The target is a CENP-V/GFA domain-containing protein from Alphaproteobacteria. Its binding site combines a patch of strands with the neighboring loops.

Target sequence, possibly one domain of the protein: MTYRLSGACHCGTIGLELALPRPPEEEVVGACQCSFCRKHNARTVSDPRASARLVVHDPAELQRYRFGLSASEVVLCRRCGVYVAMLMREGDKAWTTINIDALDERARFTGLAEPRDFSGEALEGRRERRKARWTPTELVGWPEEGG

Starting design, a helical minibinder of 74 residues: GKKDEKEKKKILKKGLKIHAKVNKLKILSDETASLRRQIFRNMDKITAGEMSVKETEKALKEIGKLYKELKKLQ

Predicted structure:
Amino acid sequence: MTYRLSGACHCGTIGLELALPRPPEEEVVGACQCSFCRKHNARTVSDPRASARLVVHDPAELQRYRFGLSASEVVLCRRCGVYVAMLMREGDKAWTTINIDALDERARFTGLAEPRDFSGEALEGRRERRKARWTPTELVGWPEEGG
Amino acid sequence: GKKDEKEKKKILKKGLKIHAKVNKLKILSDETASLRRQIFRNMDKITAGEMSVKETEKALKEIGKLYKELKKLQ
């Protein structure tokens, strides 16, 4: 059974579609404890058996923010400021962990948020963990990397 | 078929004109933000190209209706 969810930043410039293999009530809710996520109420969902689409309706309003080891980037809407997802790209592939509160169905994620601390992780281990655990994601309307 | 894909391309072109106009409008309220989100979701359905011609045309009609409402709020 596929459970299809929709979301966006507040102004709609960054759209989000998420297809889950199980009901949102059964998904694990993450609470990353890094310095960025502590400032953003980072209640997140990721599922390697799910799929997502992250659509940018105006590339000029896409804000990407990288910090620390720069293994991933924060996806924000420049126009309205909403944090939508963390994103990691390798070649043509992309993976995300998604801010649950950007989803219309956010209230259906009733799992207790589990604190996550990855501060001791080396860069290579961080990438492998994300590929194994984050949601495979299609990027639509995104500017090409590097140009 | 080929006739259907040609018709869906025409609908897509009309939708893209509205999409560009929406990107230029101001976001003055929760209502304008909500109308933008609804318009863009309908555009995503059209862009994905997975609907029938009839369903695609219905999505374009909805975009037009929502755009008129959005314009009134400017």

The binder's second helix lies across the target's loop from H10 to T13 and extends over the strands bearing S6, E17 and V55. Its first helix and the following loop meet the target's H57, D58 and R79. All structures and binding changes here are computed predictions, not measurements. Each step is made from, and compared with, the current lead, initially the starting design, and every replacement is in the binder.

The first step changes I to T at position 27 and R to A at position 37. In the binder's loop, I27 rests against the target's C11 and R79, while R37, on the second helix, touches target A8 and G12 and hydrogen-bonds to the H10 backbone. The pair is predicted to weaken binding. The variant has no reliable modelled placement, but both shorter side chains plausibly give up contact surface.

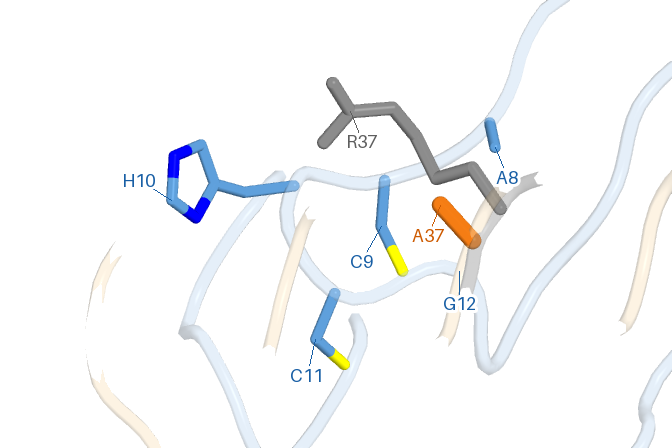
R to A at position 37 beside target residues A8 to G12, with the old side chain gray, the new one orange and the target's residues blue. Throughout, dashed lines are the polar contacts of just the one model drawn; a bond that most other predictions lack is treated as absent in the text.

Next come I to P at position 27 and R to L at position 36. The isoleucine lies against the target's C11 and R79; the arginine, on the second helix, hydrogen-bonds to target T13 and the C11 backbone despite the like charge of R79 nearby. The result is computed to be strongly unfavorable, and no dependable complex emerges. Leucine cannot supply those hydrogen bonds and proline may distort the loop, so either could be responsible.

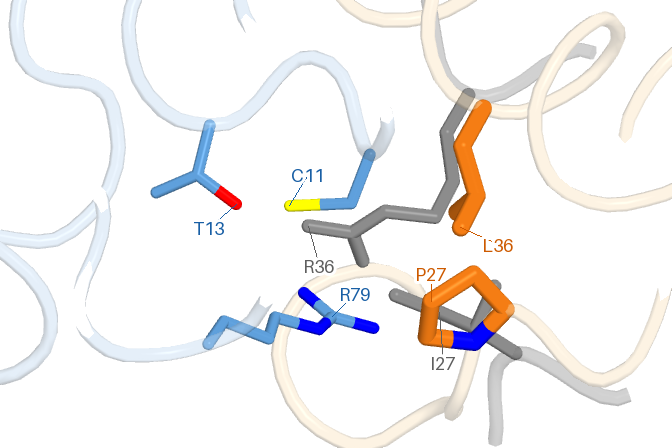
R to L at position 36 and I to P at position 27, with target C11, T13 and R79.

Farther along the second helix, F to Y at position 40 accompanies R to E at position 41. F40 covers the target's G12 and H57, and R41 touches target S6 and forms a salt bridge with D104. These replacements are expected to reduce affinity. The new geometry is uncertain, though an acid facing D104 could be repelled, and the tyrosine hydroxyl may be hard to accommodate.

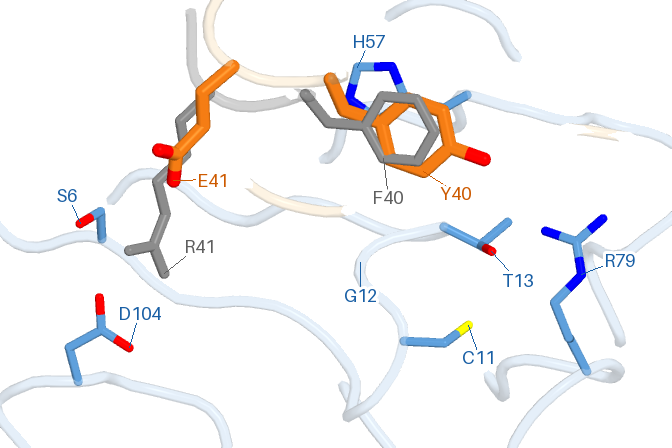
F to Y at position 40 and R to E at position 41, with target residues including S6, G12, H57 and D104.

Another step pairs I to K at position 27 with R to F at position 36, altering the packing against target C11 and R79 and the side chain bonded to C11 and T13. Binding is predicted to weaken greatly, with no well-defined arrangement. Lysine would bring positive charge toward the target's R79, while a phenyl ring offers no hydrogen-bond donor.

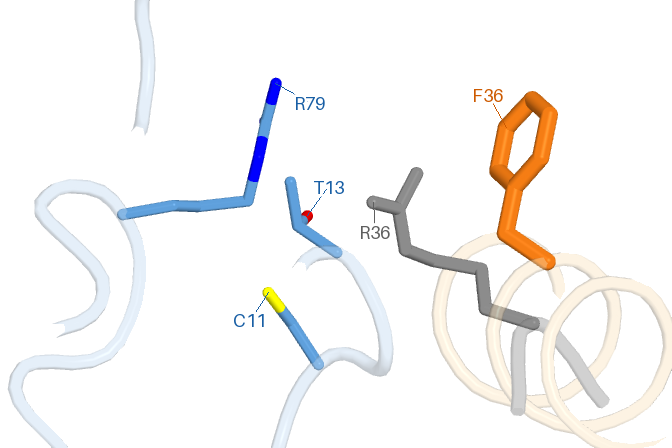
R to F at position 36, with target C11, T13 and R79.

Toward the end of the second helix, the replacements are D to N at position 44 and T to I at position 47. D44 touches the target's V55 and hydrogen-bonds to its H57, close to its E17; T47 has no consistent partner. The combination is computed to be favorable and becomes the current lead. N44 keeps the old contacts and adds a hydrogen bond to target E17, while I47 grazes target R53 and V140, and the binder's A33 eases away from target H10. A neutral amide probably turns repulsion between acids into attraction, although isoleucine's share cannot be separated.

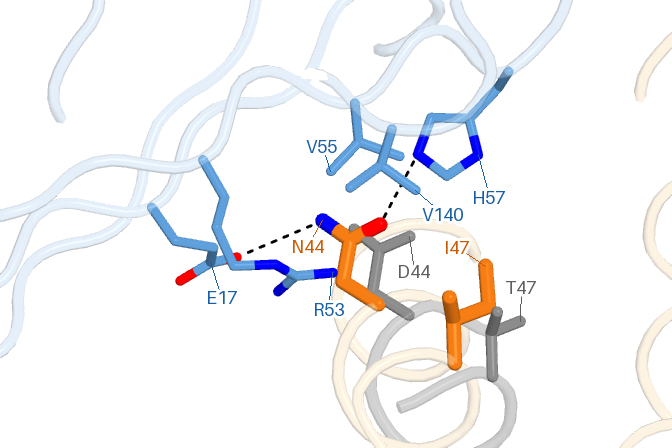
D to N at position 44 and T to I at position 47, with target E17, R53, V55, H57 and V140.

On this background, A to S at position 33 joins R to Q at position 37. A33, early in the second helix, brushes the target's H10 and C11; R37 lies against target A8 and H10 and bonds to the latter's backbone. Affinity is expected to fall sharply. Both new side chains hydrogen-bond to that backbone, but other contacts shift, and the binder's N44 loses its bond to target E17. A backbone bond alone may not substitute for arginine's length and charge.

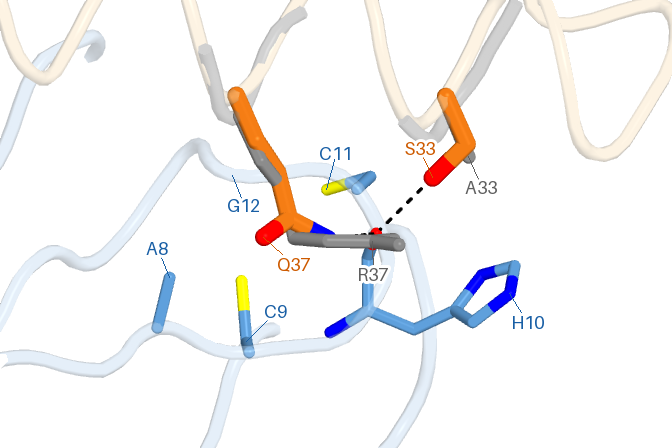
R to Q at position 37 and A to S at position 33, with target residues A8 to G12.

The following step makes F to K at position 40 and A to E at position 48. The ring sits over target G12 and H57, whereas A48, late in the same helix, only just reaches target R53. This variant is predicted to weaken binding markedly and cannot be placed with confidence. A flexible, charged lysine is probably a poor substitute for a flat ring, though the glutamate may also contribute.

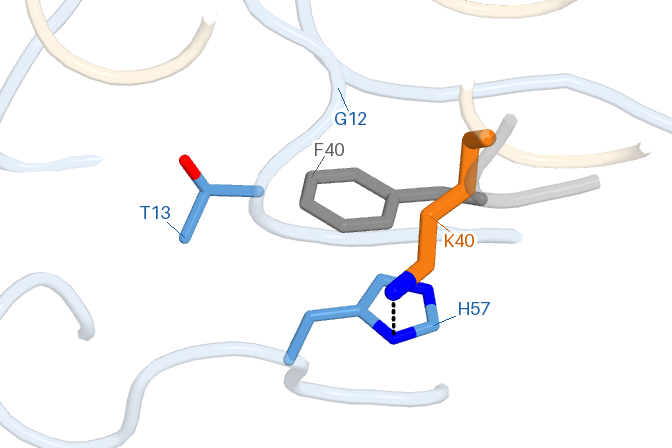
F to K at position 40, with target G12, T13 and H57.

R to S at position 37 is then made alone, at the residue that contacts target A8 and H10 and bonds to the H10 backbone. The computed effect is highly unfavorable. No trustworthy structure results, but the loss belongs to this replacement, and serine is likely too short to engage the target's loop as arginine does.

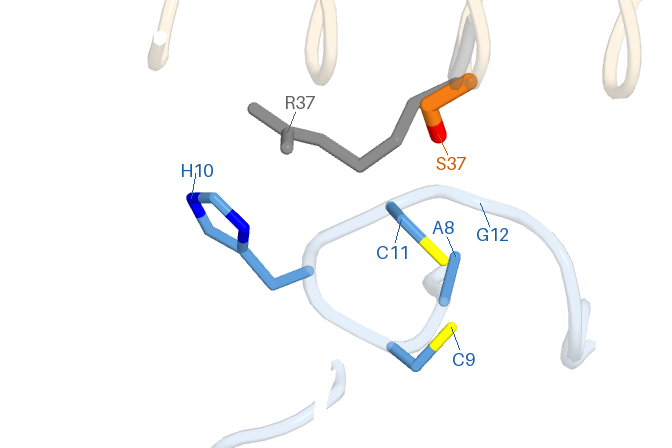
R to S at position 37, with target residues A8 to G12.

The next replacements are R to V at position 36 and R to S at position 41. The former arginine bonds to target C11 and T13, and the latter meets target S6 and pairs with D104. Together they are expected to reduce affinity substantially. The binder's placement is unresolved, but valine could not preserve the hydrogen bonds, nor serine the salt bridge.

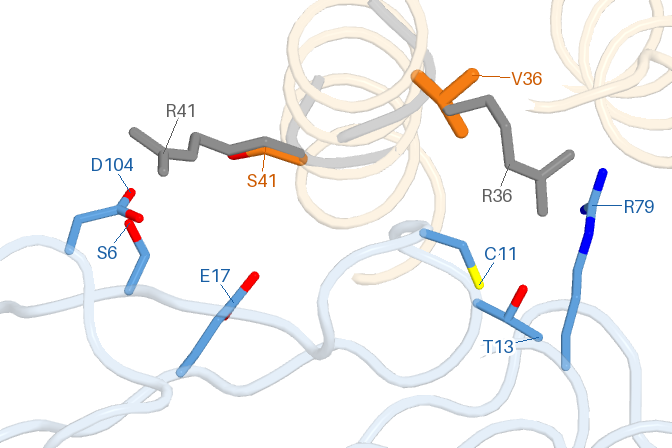
R to V at position 36 and R to S at position 41, with target residues including S6, C11, T13 and D104.

In the first helix, H to Q at position 19 exchanges a residue that both touches and hydrogen-bonds to the target's H57. The replacement is predicted to strengthen binding and is carried forward. Q19 retains both interactions and also bonds to the H57 backbone. Elsewhere, binder N44 settles against target E17, and binder R37 leaves target A8. The flexible amide, both donor and acceptor, seems well suited to engaging side chain and backbone together.

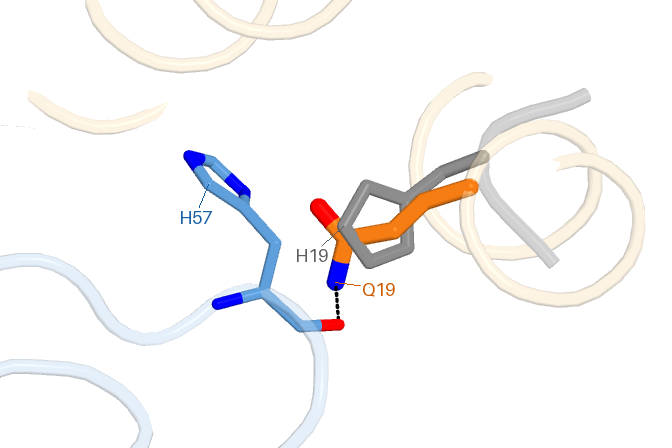
H to Q at position 19, with target H57.

With Q19 in place, I to W at position 27 is combined with A to Q at position 48. I27 nestles against target C11 and R79, and A48 skims target R53. The outcome is computed to be very unfavorable. Q48 makes fuller contact with R53, but W27 finds no stable partner, and binder N44 loses its packing with target E17. The indole may be too bulky for the space isoleucine occupies.

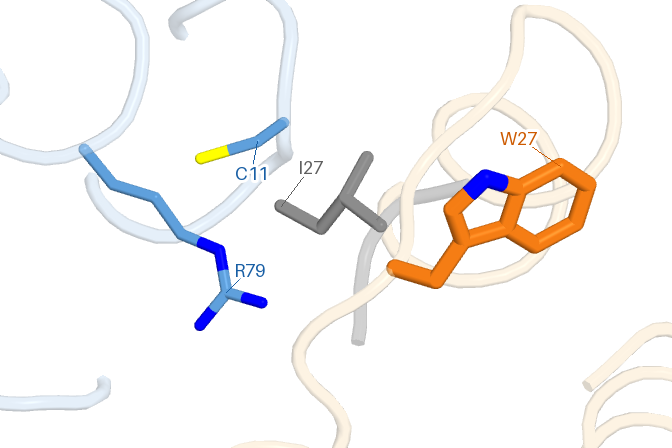
I to W at position 27, with target C11 and R79.

N to K at position 23 alters a first-helix residue that hydrogen-bonds to the target's H57 backbone, touches its D58 and bonds through its own backbone to target R79. Binding is predicted to weaken considerably. Yet K23 keeps all these interactions, and binder R36 gains packing against target C11. The contacts do not explain the loss.

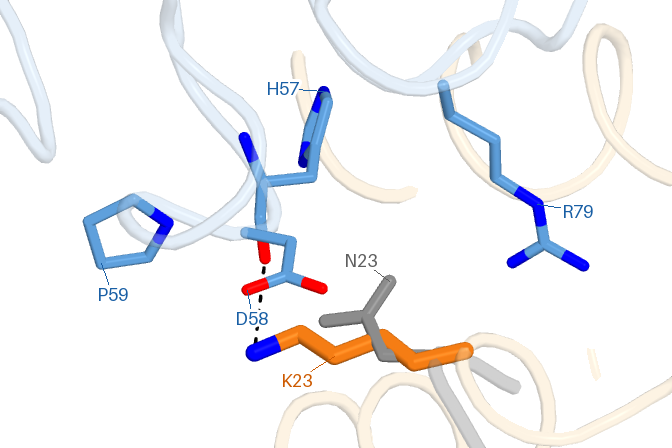
N to K at position 23, with target H57, D58, P59 and R79.

A further step introduces A to V at position 33 and F to Q at position 40. The alanine lightly contacts target H10 and C11, and the ring now spans target G12, T13 and H57. A large reduction in affinity is expected, and the bound arrangement is uncertain. Glutamine lacks the broad nonpolar face that probably suits the exposed surface at a glycine, and branched valine might crowd the target's loop.

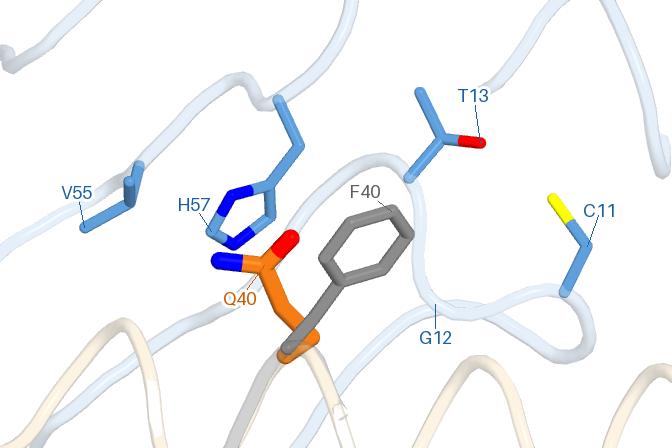
F to Q at position 40, overlaid on the current lead's pose, with target residues including G12, T13 and H57.

L to P at position 28, in the loop, comes with E to K at position 69, in the third helix. Neither original residue maintains contact with the target. The pair is expected to enhance affinity, and both enter the current lead. The new residues also lack steady partners, while packing lapses between binder I27 and target C11 and between binder N44 and target E17. Contacts offer no explanation; proline might stiffen the loop, or the charge reversal might act indirectly.

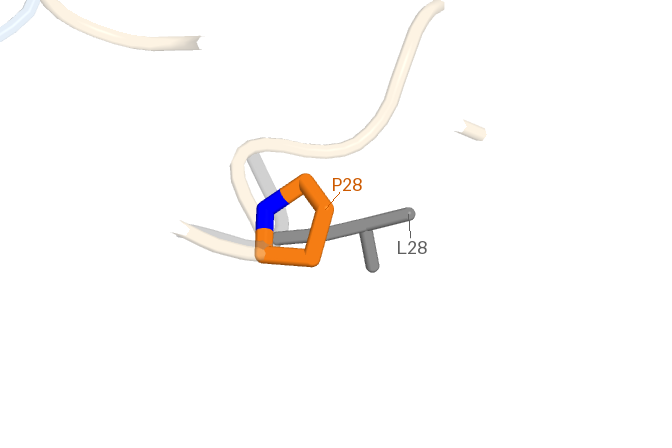
L to P at position 28, with no target residue near enough to be drawn.

Back on the second helix, R to V at position 36 is paired with M to L at position 43. R36 bonds to target C11 and T13, while M43 brushes target H57. This step is computed to be strongly unfavorable. L43 keeps that light touch, but V36 merely grazes target C11 and G12. The binder also loses N23's backbone bond to target R79 and R41's contact with target S6. Removing arginine's hydrogen bonds probably loosens the wider interface.

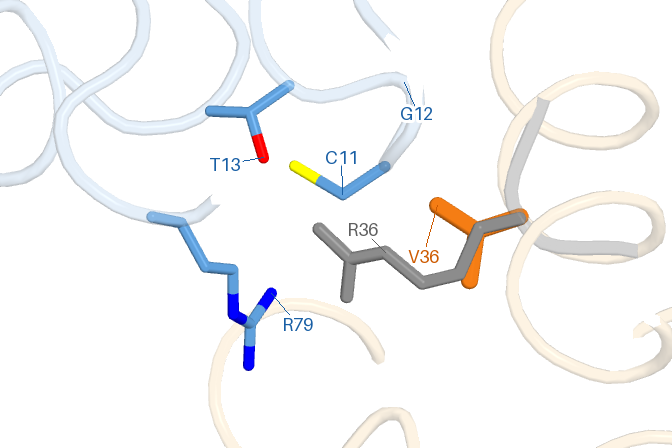
R to V at position 36, with target C11, G12, T13 and R79.

Then come I to E at position 47 and T to D at position 56. I47 sits at the fringe of target V55, H57 and V140, and T56, in the third helix, has no lasting target contact. The changes are predicted to weaken binding. E47 skims the same residues plus target R53, and D56 remains unengaged. The contacts reveal little, although a carboxylate may be ill suited to the neighboring valines.

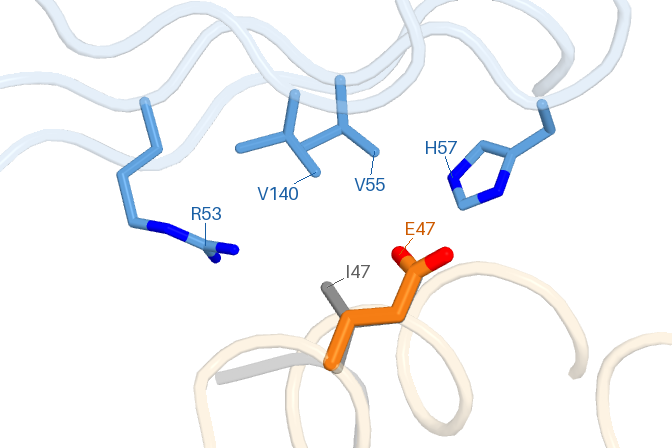
I to E at position 47, with target R53, V55, H57 and V140.

R to P at position 36 and F to V at position 40 replace the side chain bonded to target C11 and T13 and the ring over target G12, T13 and H57. Affinity is expected to drop steeply, and no convincing complex is obtained. Proline probably disturbs the helix as well as removing hydrogen bonds, while valine would cover less surface.

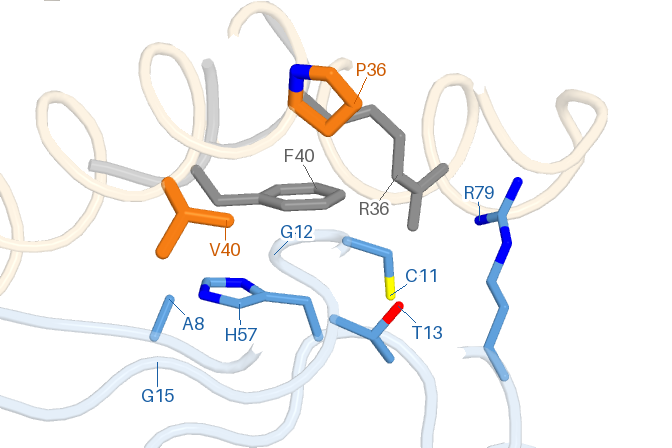
F to V at position 40 and R to P at position 36, with target residues including C11, G12, T13 and H57.

Another step combines F to L at position 40 with A to G at position 48. F40 rests on target G12, T13 and H57, and A48 lies just within reach of target R53. The pair is predicted to weaken binding greatly. L40 retains G12 and H57 but loses T13, while G48 stays marginal. Binder R36 gains contact with target C11, and binder E50 forms a salt bridge with target R53. Leucine may fit less well than a flat ring, and glycine may destabilize the helix.

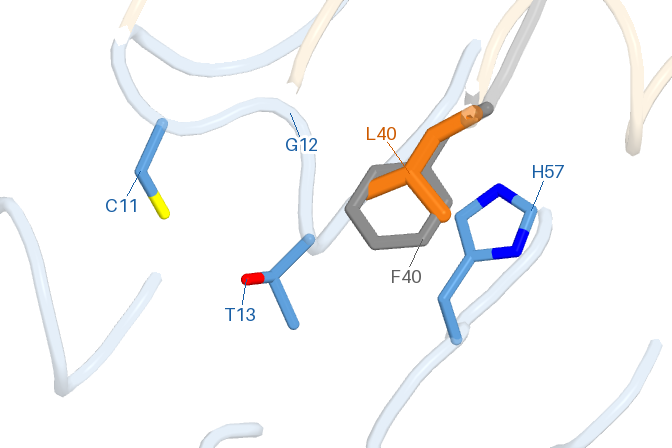
F to L at position 40, with target C11, G12, T13 and H57.

The best design of the series carries H to Q at position 19, L to P at position 28, D to N at position 44, T to I at position 47 and E to K at position 69. Together these are predicted to strengthen binding greatly over the start, and the interface is modelled with confidence.

Its sequence: GKKDEKEKKKILKKGLKIQAKVNKLKIPSDETASLRRQIFRNMNKIIAGEMSVKETEKALKEIGKLYKKLKKLQ

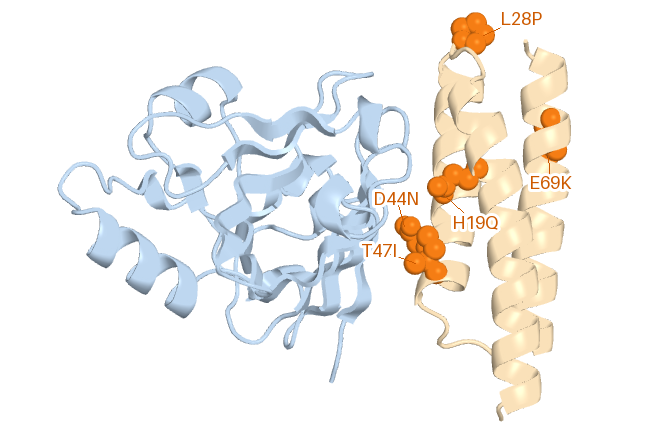
The whole final complex, with the target pale blue, the binder pale orange and side chains that differ from the start as orange spheres.

Against this target, the predictions favor a helix that presents long hydrogen-bond donors and a flat, nonpolar ring. The binder's R36 and R37 engage the target's H10, C11 and T13, its F40 covers target G12, T13 and H57, and its R41 pairs with target D104. Of these, only R37 is tested alone, so the case for the others rests on paired replacements. Around the target's H57, neutral amides are preferred at binder positions 19, 23 and 44, the last also bonding to target E17. Isoleucine suits positions 27 and 47, with the same caution about pairs, and P28 and K69 are favored together without steady target contact.

The predictions argue against shortening the arginines, exchanging the phenyl ring, putting lysine at position 23 or placing acids at positions 41, 44 and 47. Added contacts at the edge of the site, around the target's R53, do not appear to compensate for losses at its center.